Interviewer: A tryptophan stands out on a helix of our target, a DUF433 domain-containing protein from the Terrabacteria group.

The target sequence is: MEFTGLRKSDDRAFPEITYVRGASGELVPVLRGTRLRVQTVVIAAHKWGFSPNQIATEYDLSEAQVNDVFAFYAAHSQEIDASIAAERIIEAANL

The starting nanobody is: QVQLQESGGGLVQAGGSLRLSCAASGNISDIDIMGWYRQAPGKEREFVAAILIKGFTSYADSVKGRFTISRDNAKNTVYLQMNSLKPEDTAVYYCASSDQDYWGQGTQVTVSS

Structure prediction before any mutation:
């Protein structure tokens, strides 16, 4: 997989994931047809310990959609982890 | 912006019970996950329990069966019922939401042997 570093575009291997502009203007990956960010699902599972079934029911998704998000995360973990970390730094600076 | 206020900590004998509360205020329309972390002296902060708006729960293995998290969405308040308390449960307990780090002073829980 080639990294193009400066440009975000859909990964054709993950047709259910697309990029939209977030509140700060940066492109963030979301589940297509929703405004649910990939990182929201990742945080719910990894930080808070919720199962894929619980996440699916909470956000009105199929388990297949949740699995698509986790598959995307496995391929894009550095990007998503960096986005999560960047938001924590911004929150701390607002003190 | 969400404000979280913990209460309900205290000193209790081993085997006893306490109920912690966390009231949320401010721009609460975006809160989907609320929960509890704790930090004992000299240790890193650890996850305790969390609850989703629809009532699904998650617990650390160390507290399963003893602690129960619940939520009153009308009051925007989350509760942690802590039963069968052990000295190992001694910590400062912090309330947290999905998009925020830990706030405030927390509430001290001390379990004497």
């Amino acid at each position: 997989m080639e990294f193009t570093g400066l440009r975000k575009s859909d990964d054709r291997a993950f047709p259910e994931i697309t990029y939209v502009r977030g509140a700060s203007g940066e492109l963030v990956p979301v589940l297509r047809g929703t405004r649910l960010r990939v990182q929201t699902v990742v945080i719910a599972a990894h930080k808070w310990g919720f199962s894929p079934n619980q996440i699916a029911t909470e956000y009105d998704l199929s388990e297949a959609q949740v699995n698509d998000v986790f598959a995307f995360y496995a391929a894009h973990s550095q990007e998503i982890d960096a986005s999560i970390a960047a938001e924590r730094i911004i929150e701390a600076a607002n003190l | 912006q969400v404000q979280l206020q913990e209460s309900g900590g205290g000193l209790v004998q081993a085997g006893g019970s306490l109920r912690l509360s966390c009231a949320a205020s401010g721009n609460i329309s975006d809160i989907d996950i609320m929960g509890w972390y704790r930090q004992a002296p000299g240790k890193e902060r650890e996850f305790v329990a969390a609850i989703l708006i629809k009532g699904f729960t998650s617990y650390a293995d160390s507290v399963k069966g003893r602690f129960t998290i619940s939520r009153d969405n009308a009051k925007n308040t989350v509760y942690l019922q802590m039963n069968s308390l052990k000295p190992e449960d001694t910590a400062v307990y912090y309330c947290a939401s999905s998009d925020q780090d830990y706030w405030g002073q927390g509430t001290q829980v001390t379990v004497s042997s």

What surrounds that tryptophan?

Designer: Numbering each chain sequentially, it is the target's W48, met by the binder's I33, Y37, F47 and A50. Nearby, CDR2 lies along the target's F50 and E58. Every structure and binding effect here is computed, not measured.

Interviewer: Do the binder mutations I53F and S58D enhance binding?

Designer: No, predicted binding is greatly diminished. In CDR2, I53 makes a backbone hydrogen bond to the target's E58, while S58 bonds to the target's W48 and G49 backbone. The variant has no reliable pose. Aspartate may suit those backbone groups poorly, but either mutation could be responsible.

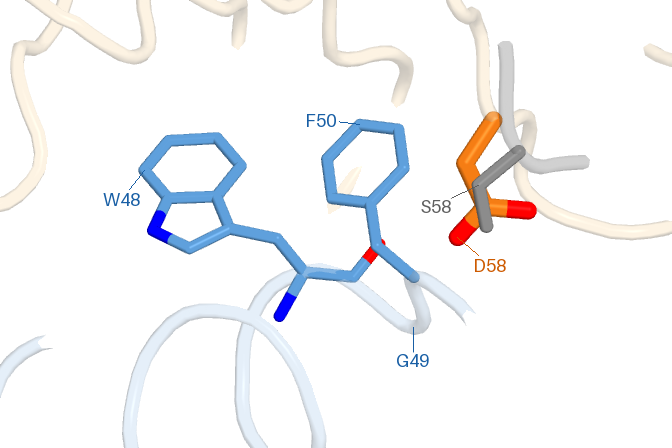
S58D beside the target's W48, G49 and F50, with the old side chain gray, the new one orange and target residues blue. In every panel, a dashed line is a polar contact in that particular model; only those that persist from model to model count as bonds in the text.

Interviewer: Do D99E and Q100L give better predicted affinity?

Designer: Yes, much better predicted affinity. Both original CDR3 residues only graze the target. The longer E99 forms a salt bridge with the target's R37, hydrogen-bonds to Q39 and T40, and rests against I43, despite the like-charged E87 nearby. L100 lays a hydrophobic side chain against the target's K47 and W48. Both plausibly help, and this variant becomes the reference, the design to beat.

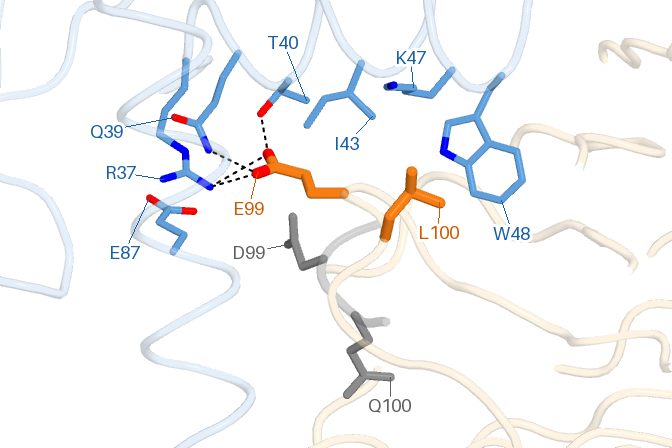
D99E and Q100L among the target's R37, Q39, T40, I43, K47 and W48.

Interviewer: Is E99D with L100G expected to bind less well than the reference?

Designer: Yes, far weaker binding is predicted. D99 loses the salt bridge, and glycine has no side chain to cover the target's W48. A new bridge from the binder's D101 to the target's R88 apparently cannot compensate.

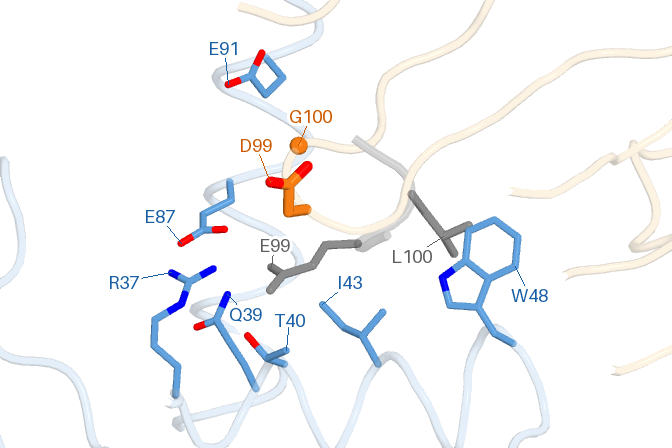
E99D and L100G near the target's R37, T40, I43 and W48.

Interviewer: Pick the word for D32L with S58V: stronger or weaker?

Designer: Weaker, by a wide predicted margin. L32 in CDR1 still touches the target's Y59, and V58 its F50, but neither side chain can make its predecessor's hydrogen bonds. Polar groups seem to matter at one or both positions.

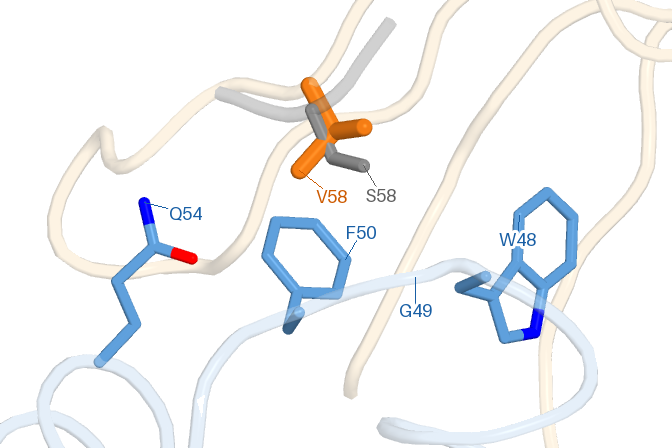
S58V beside the target's W48, G49 and F50.

Interviewer: Would L52Y with L100Y hurt the binder's grip?

Designer: Yes, it is expected to weaken badly. Y52 in CDR2 adds the target's I55 and Y59 to leucine's contacts, but its neighbor I53 loses its backbone bond. Y100 leaves the target's K47 and W48 for E91. The rings may be too bulky.

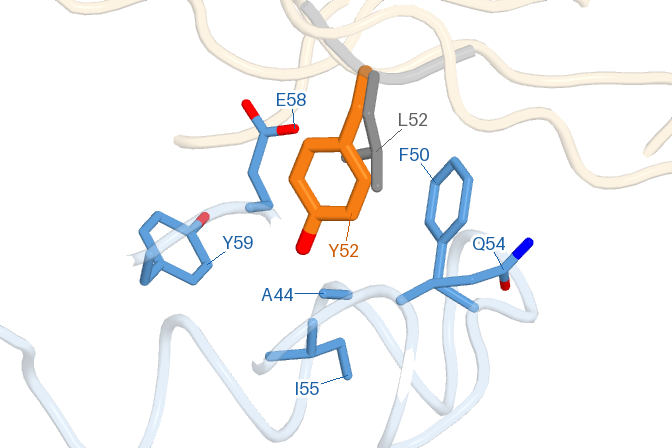
L52Y among the target's F50, I55, E58 and Y59.

Interviewer: Is binding enhanced by S98Y and D101R in CDR3?

Designer: No, it is predicted to diminish. R101 gains a salt bridge with the target's E87 but approaches the positive R37. Y98 gives up serine's backbone bond to the target's W48 and finds no lasting partner.

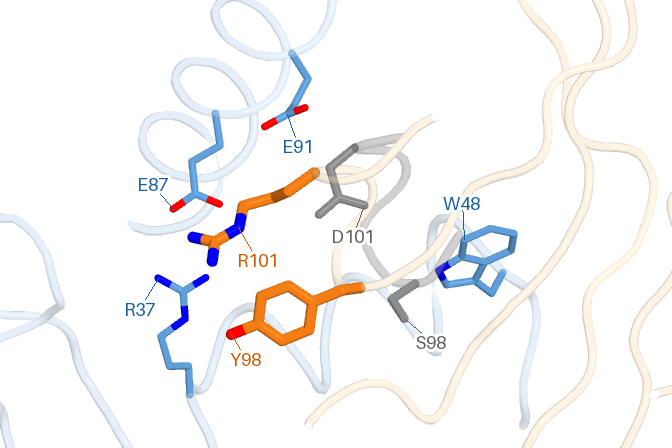
S98Y and D101R with the target's R37, W48, E87 and E91.

Interviewer: Does E99D with L100Y improve affinity over the reference?

Designer: No, modelled affinity is far poorer. D99 keeps the bridge to the target's R37 but loses Q39, T40 and I43. Tyrosine again abandons the target's W48 for E91, suggesting it fits leucine's place poorly.

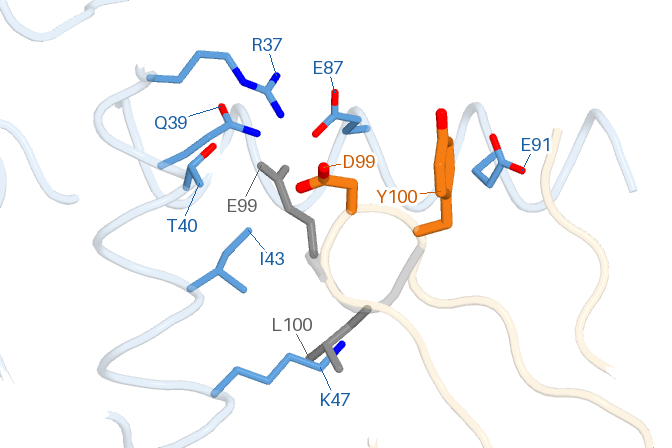
E99D and L100Y near the target's R37, T40, K47 and E91.

Interviewer: Is I33M with S58L predicted to bind less well?

Designer: Yes, predicted binding is much weaker. I33 in CDR1 nestles against the target's A44, W48 and F50, but the variant has no dependable pose. Leucine lacks the hydroxyl of S58, a possible cause that this pair cannot isolate.

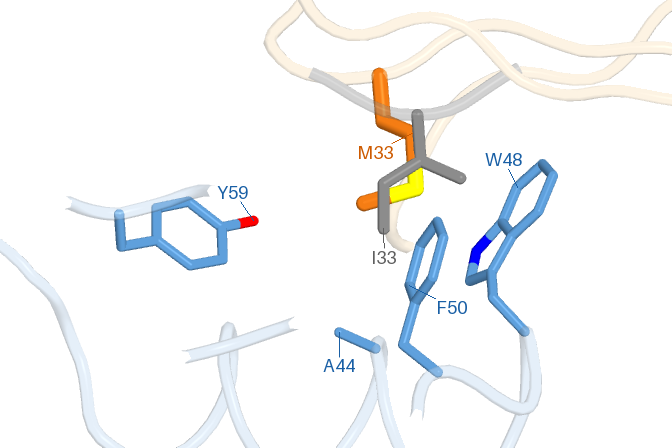
I33M beside the target's A44, W48 and F50.

Interviewer: S98L with L100F: stronger or weaker?

Designer: Far weaker, by prediction. L98 now leans on the target's W48, but F100 holds no stable contact, and E99 loses its bond to the target's Q39. Extra hydrophobic bulk seems no substitute for fit.

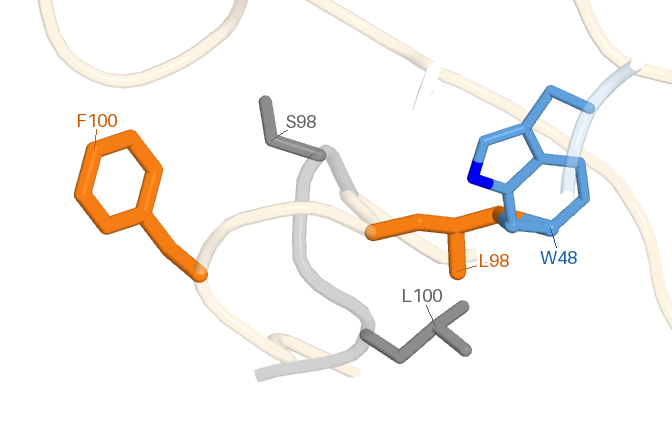
S98L and L100F near the target's W48, with the old binder laid onto the new pose.

Interviewer: Would I33M with S98T hurt the grip?

Designer: Yes, computed binding weakens. M33 keeps isoleucine's partners, whereas T98 loses the backbone bond and merely brushes the target. E99 also slips off the target's I43, so threonine's branch may disturb the loop.

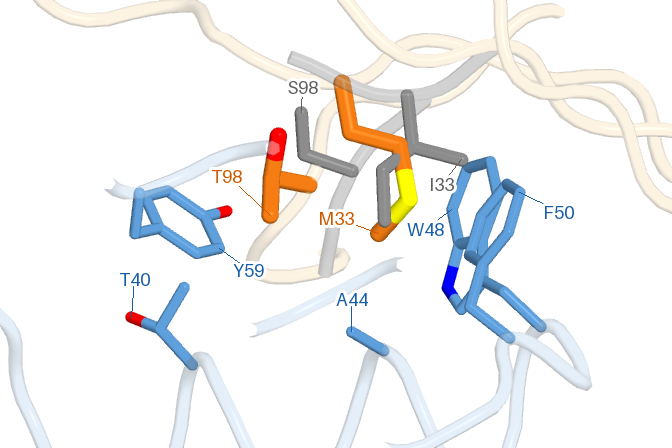
I33M and S98T with the target's T40, A44, W48 and F50.

Interviewer: Do S58D and L100M enhance binding?

Designer: No, it falls sharply in the prediction. Both original residues contact the target's W48, and without them no trustworthy pose emerges. Aspartate at 58 is again a suspect, though never tested alone.

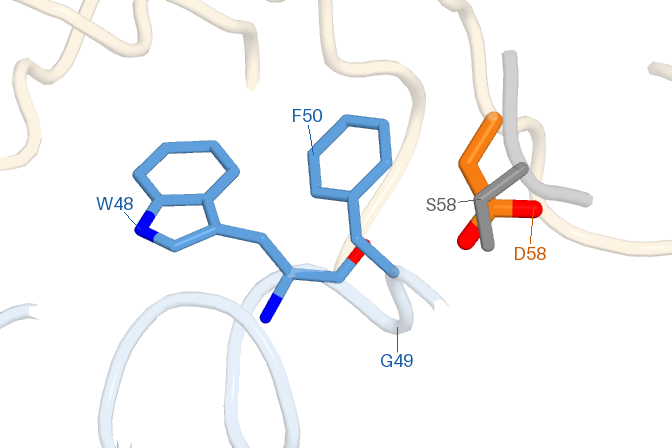
S58D next to the target's W48, G49 and F50.

Interviewer: Do I53V and Y102F give better modelled affinity?

Designer: No, predicted affinity is about equal, so the reference stays. V53 keeps the bond to the target's E58, which needs only backbone. F102 in CDR3, like tyrosine, just skims the target's E91.

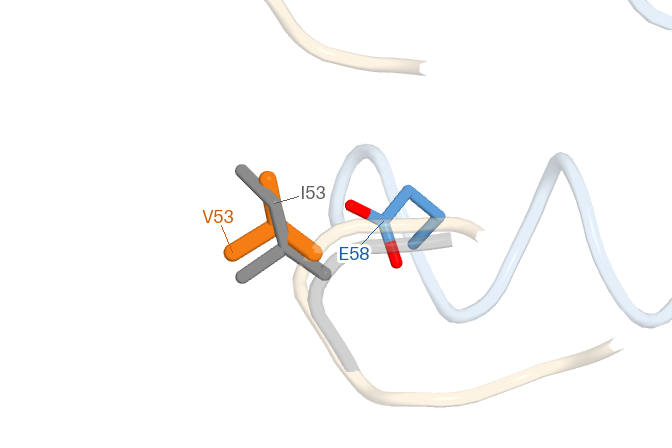
I53V beside the target's E58.

Interviewer: Would A50R with S98L be expected to bind less well?

Designer: Yes, much weaker binding is expected, with no convincing pose. The small A50 in CDR2 sits against the target's W48 and F50, where a long, charged arginine probably lacks room. S98L may contribute too.

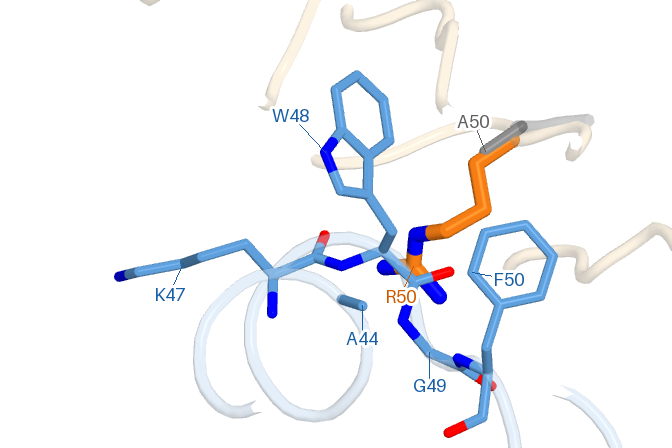
A50R near the target's W48 and F50, with the variant laid onto the earlier design's pose.

Interviewer: Stronger or weaker for S98G with Y102L?

Designer: Weaker, as modelled. G98 shifts its backbone bond from the target's W48 to K47, and L102 makes no lasting contact. Although unmutated, L100 leaves the target's K47 and W48, perhaps because glycine loosens the loop.

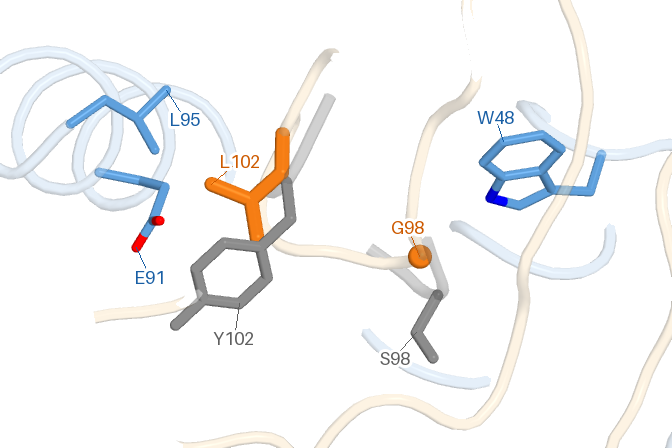
S98G and Y102L with the target's W48, E91 and L95.

Interviewer: Would I33M with I53R hurt the grip?

Designer: No, predicted binding holds steady, leaving the reference in place. M33 covers the same hydrophobic patch, and R53 keeps the backbone bond to the target's E58. That points to the mutations at 58 and 98 as the likelier trouble in the earlier I33M variants.

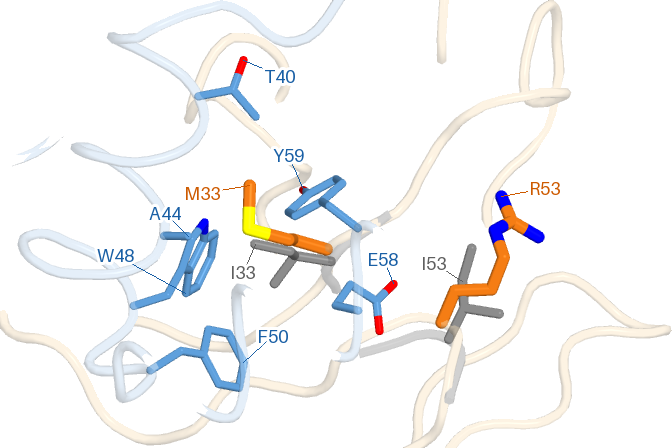
I33M and I53R with the target's A44, W48, F50 and E58.

Interviewer: Is binding enhanced by D30E and D101K?

Designer: Yes, predicted binding is enhanced, and this becomes the reference. Position 30 in CDR1 stays clear of the target. K101 rests against the target's E91, as aspartate does, and approaches the positive R37. Removing a negative charge beside E91 may help, but the contacts don't clearly explain the gain.

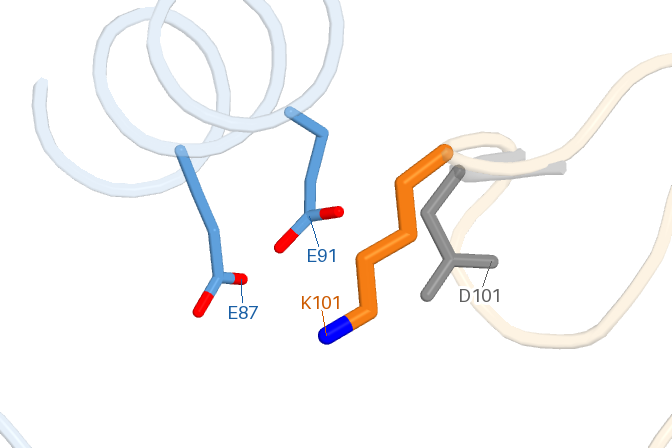
D101K near the target's E87 and E91.

Interviewer: Do L52T and E99D give better computed affinity than that reference?

Designer: Yes, better predicted affinity, and both are kept. T52 still touches the target's F50 and adds a hydrogen bond to E58. D99 loses the target's Q39 but retains R37, T40 and I43, while L100 also reaches I43. The binder's S58 and S98 lose their bonds to the target's G49 and W48, respectively, so those appear dispensable. The earlier E99D variants also replace leucine 100, which may explain their different outcome.

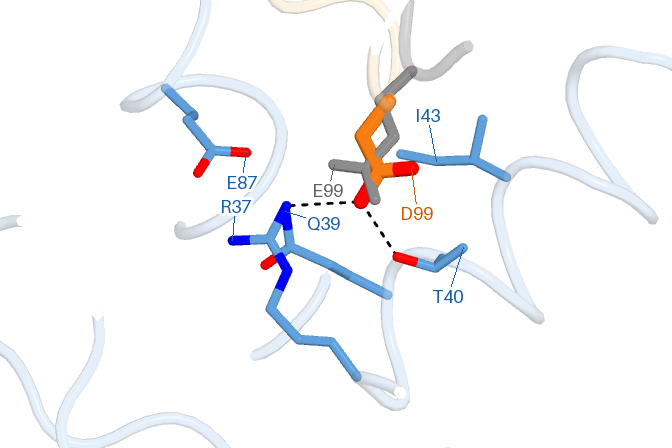
E99D among the target's R37, Q39, T40, I43 and E87.

Interviewer: Which design is best overall?

Designer: That one, with far better predicted binding than the start and a confidently modelled interface. It carries D30E, L52T, Q100L and D101K, with position 99 back at aspartate.

Its sequence is: QVQLQESGGGLVQAGGSLRLSCAASGNISEIDIMGWYRQAPGKEREFVAAITIKGFTSYADSVKGRFTISRDNAKNTVYLQMNSLKPEDTAVYYCASSDLKYWGQGTQVTVSS

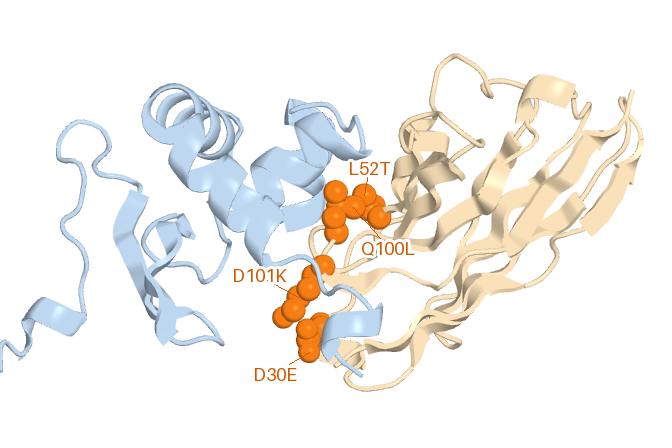
The final complex, with the target pale blue, the binder pale orange and side chains that differ from the start as orange spheres.

Interviewer: What does this target want from a binder?

Designer: The predictions favor hydrophobic cover for its W48 and F50: isoleucine or methionine at binder position 33, a small alanine at 50, and leucine at 100. Around that core, they favor serine at 58 for the target's backbone, threonine at 52 for its E58, aspartate at 32 for its Y59, and either acid at 99 for its R37, alongside L100. Serine at 98 and lysine at 101 suit CDR3, while 53 accepts valine or arginine.

Since the mutations come in pairs, individual blame is tentative, but the predictions discourage replacing either serine, adding bulk at 50 or 52, and trading leucine 100 for glycine or an aromatic ring.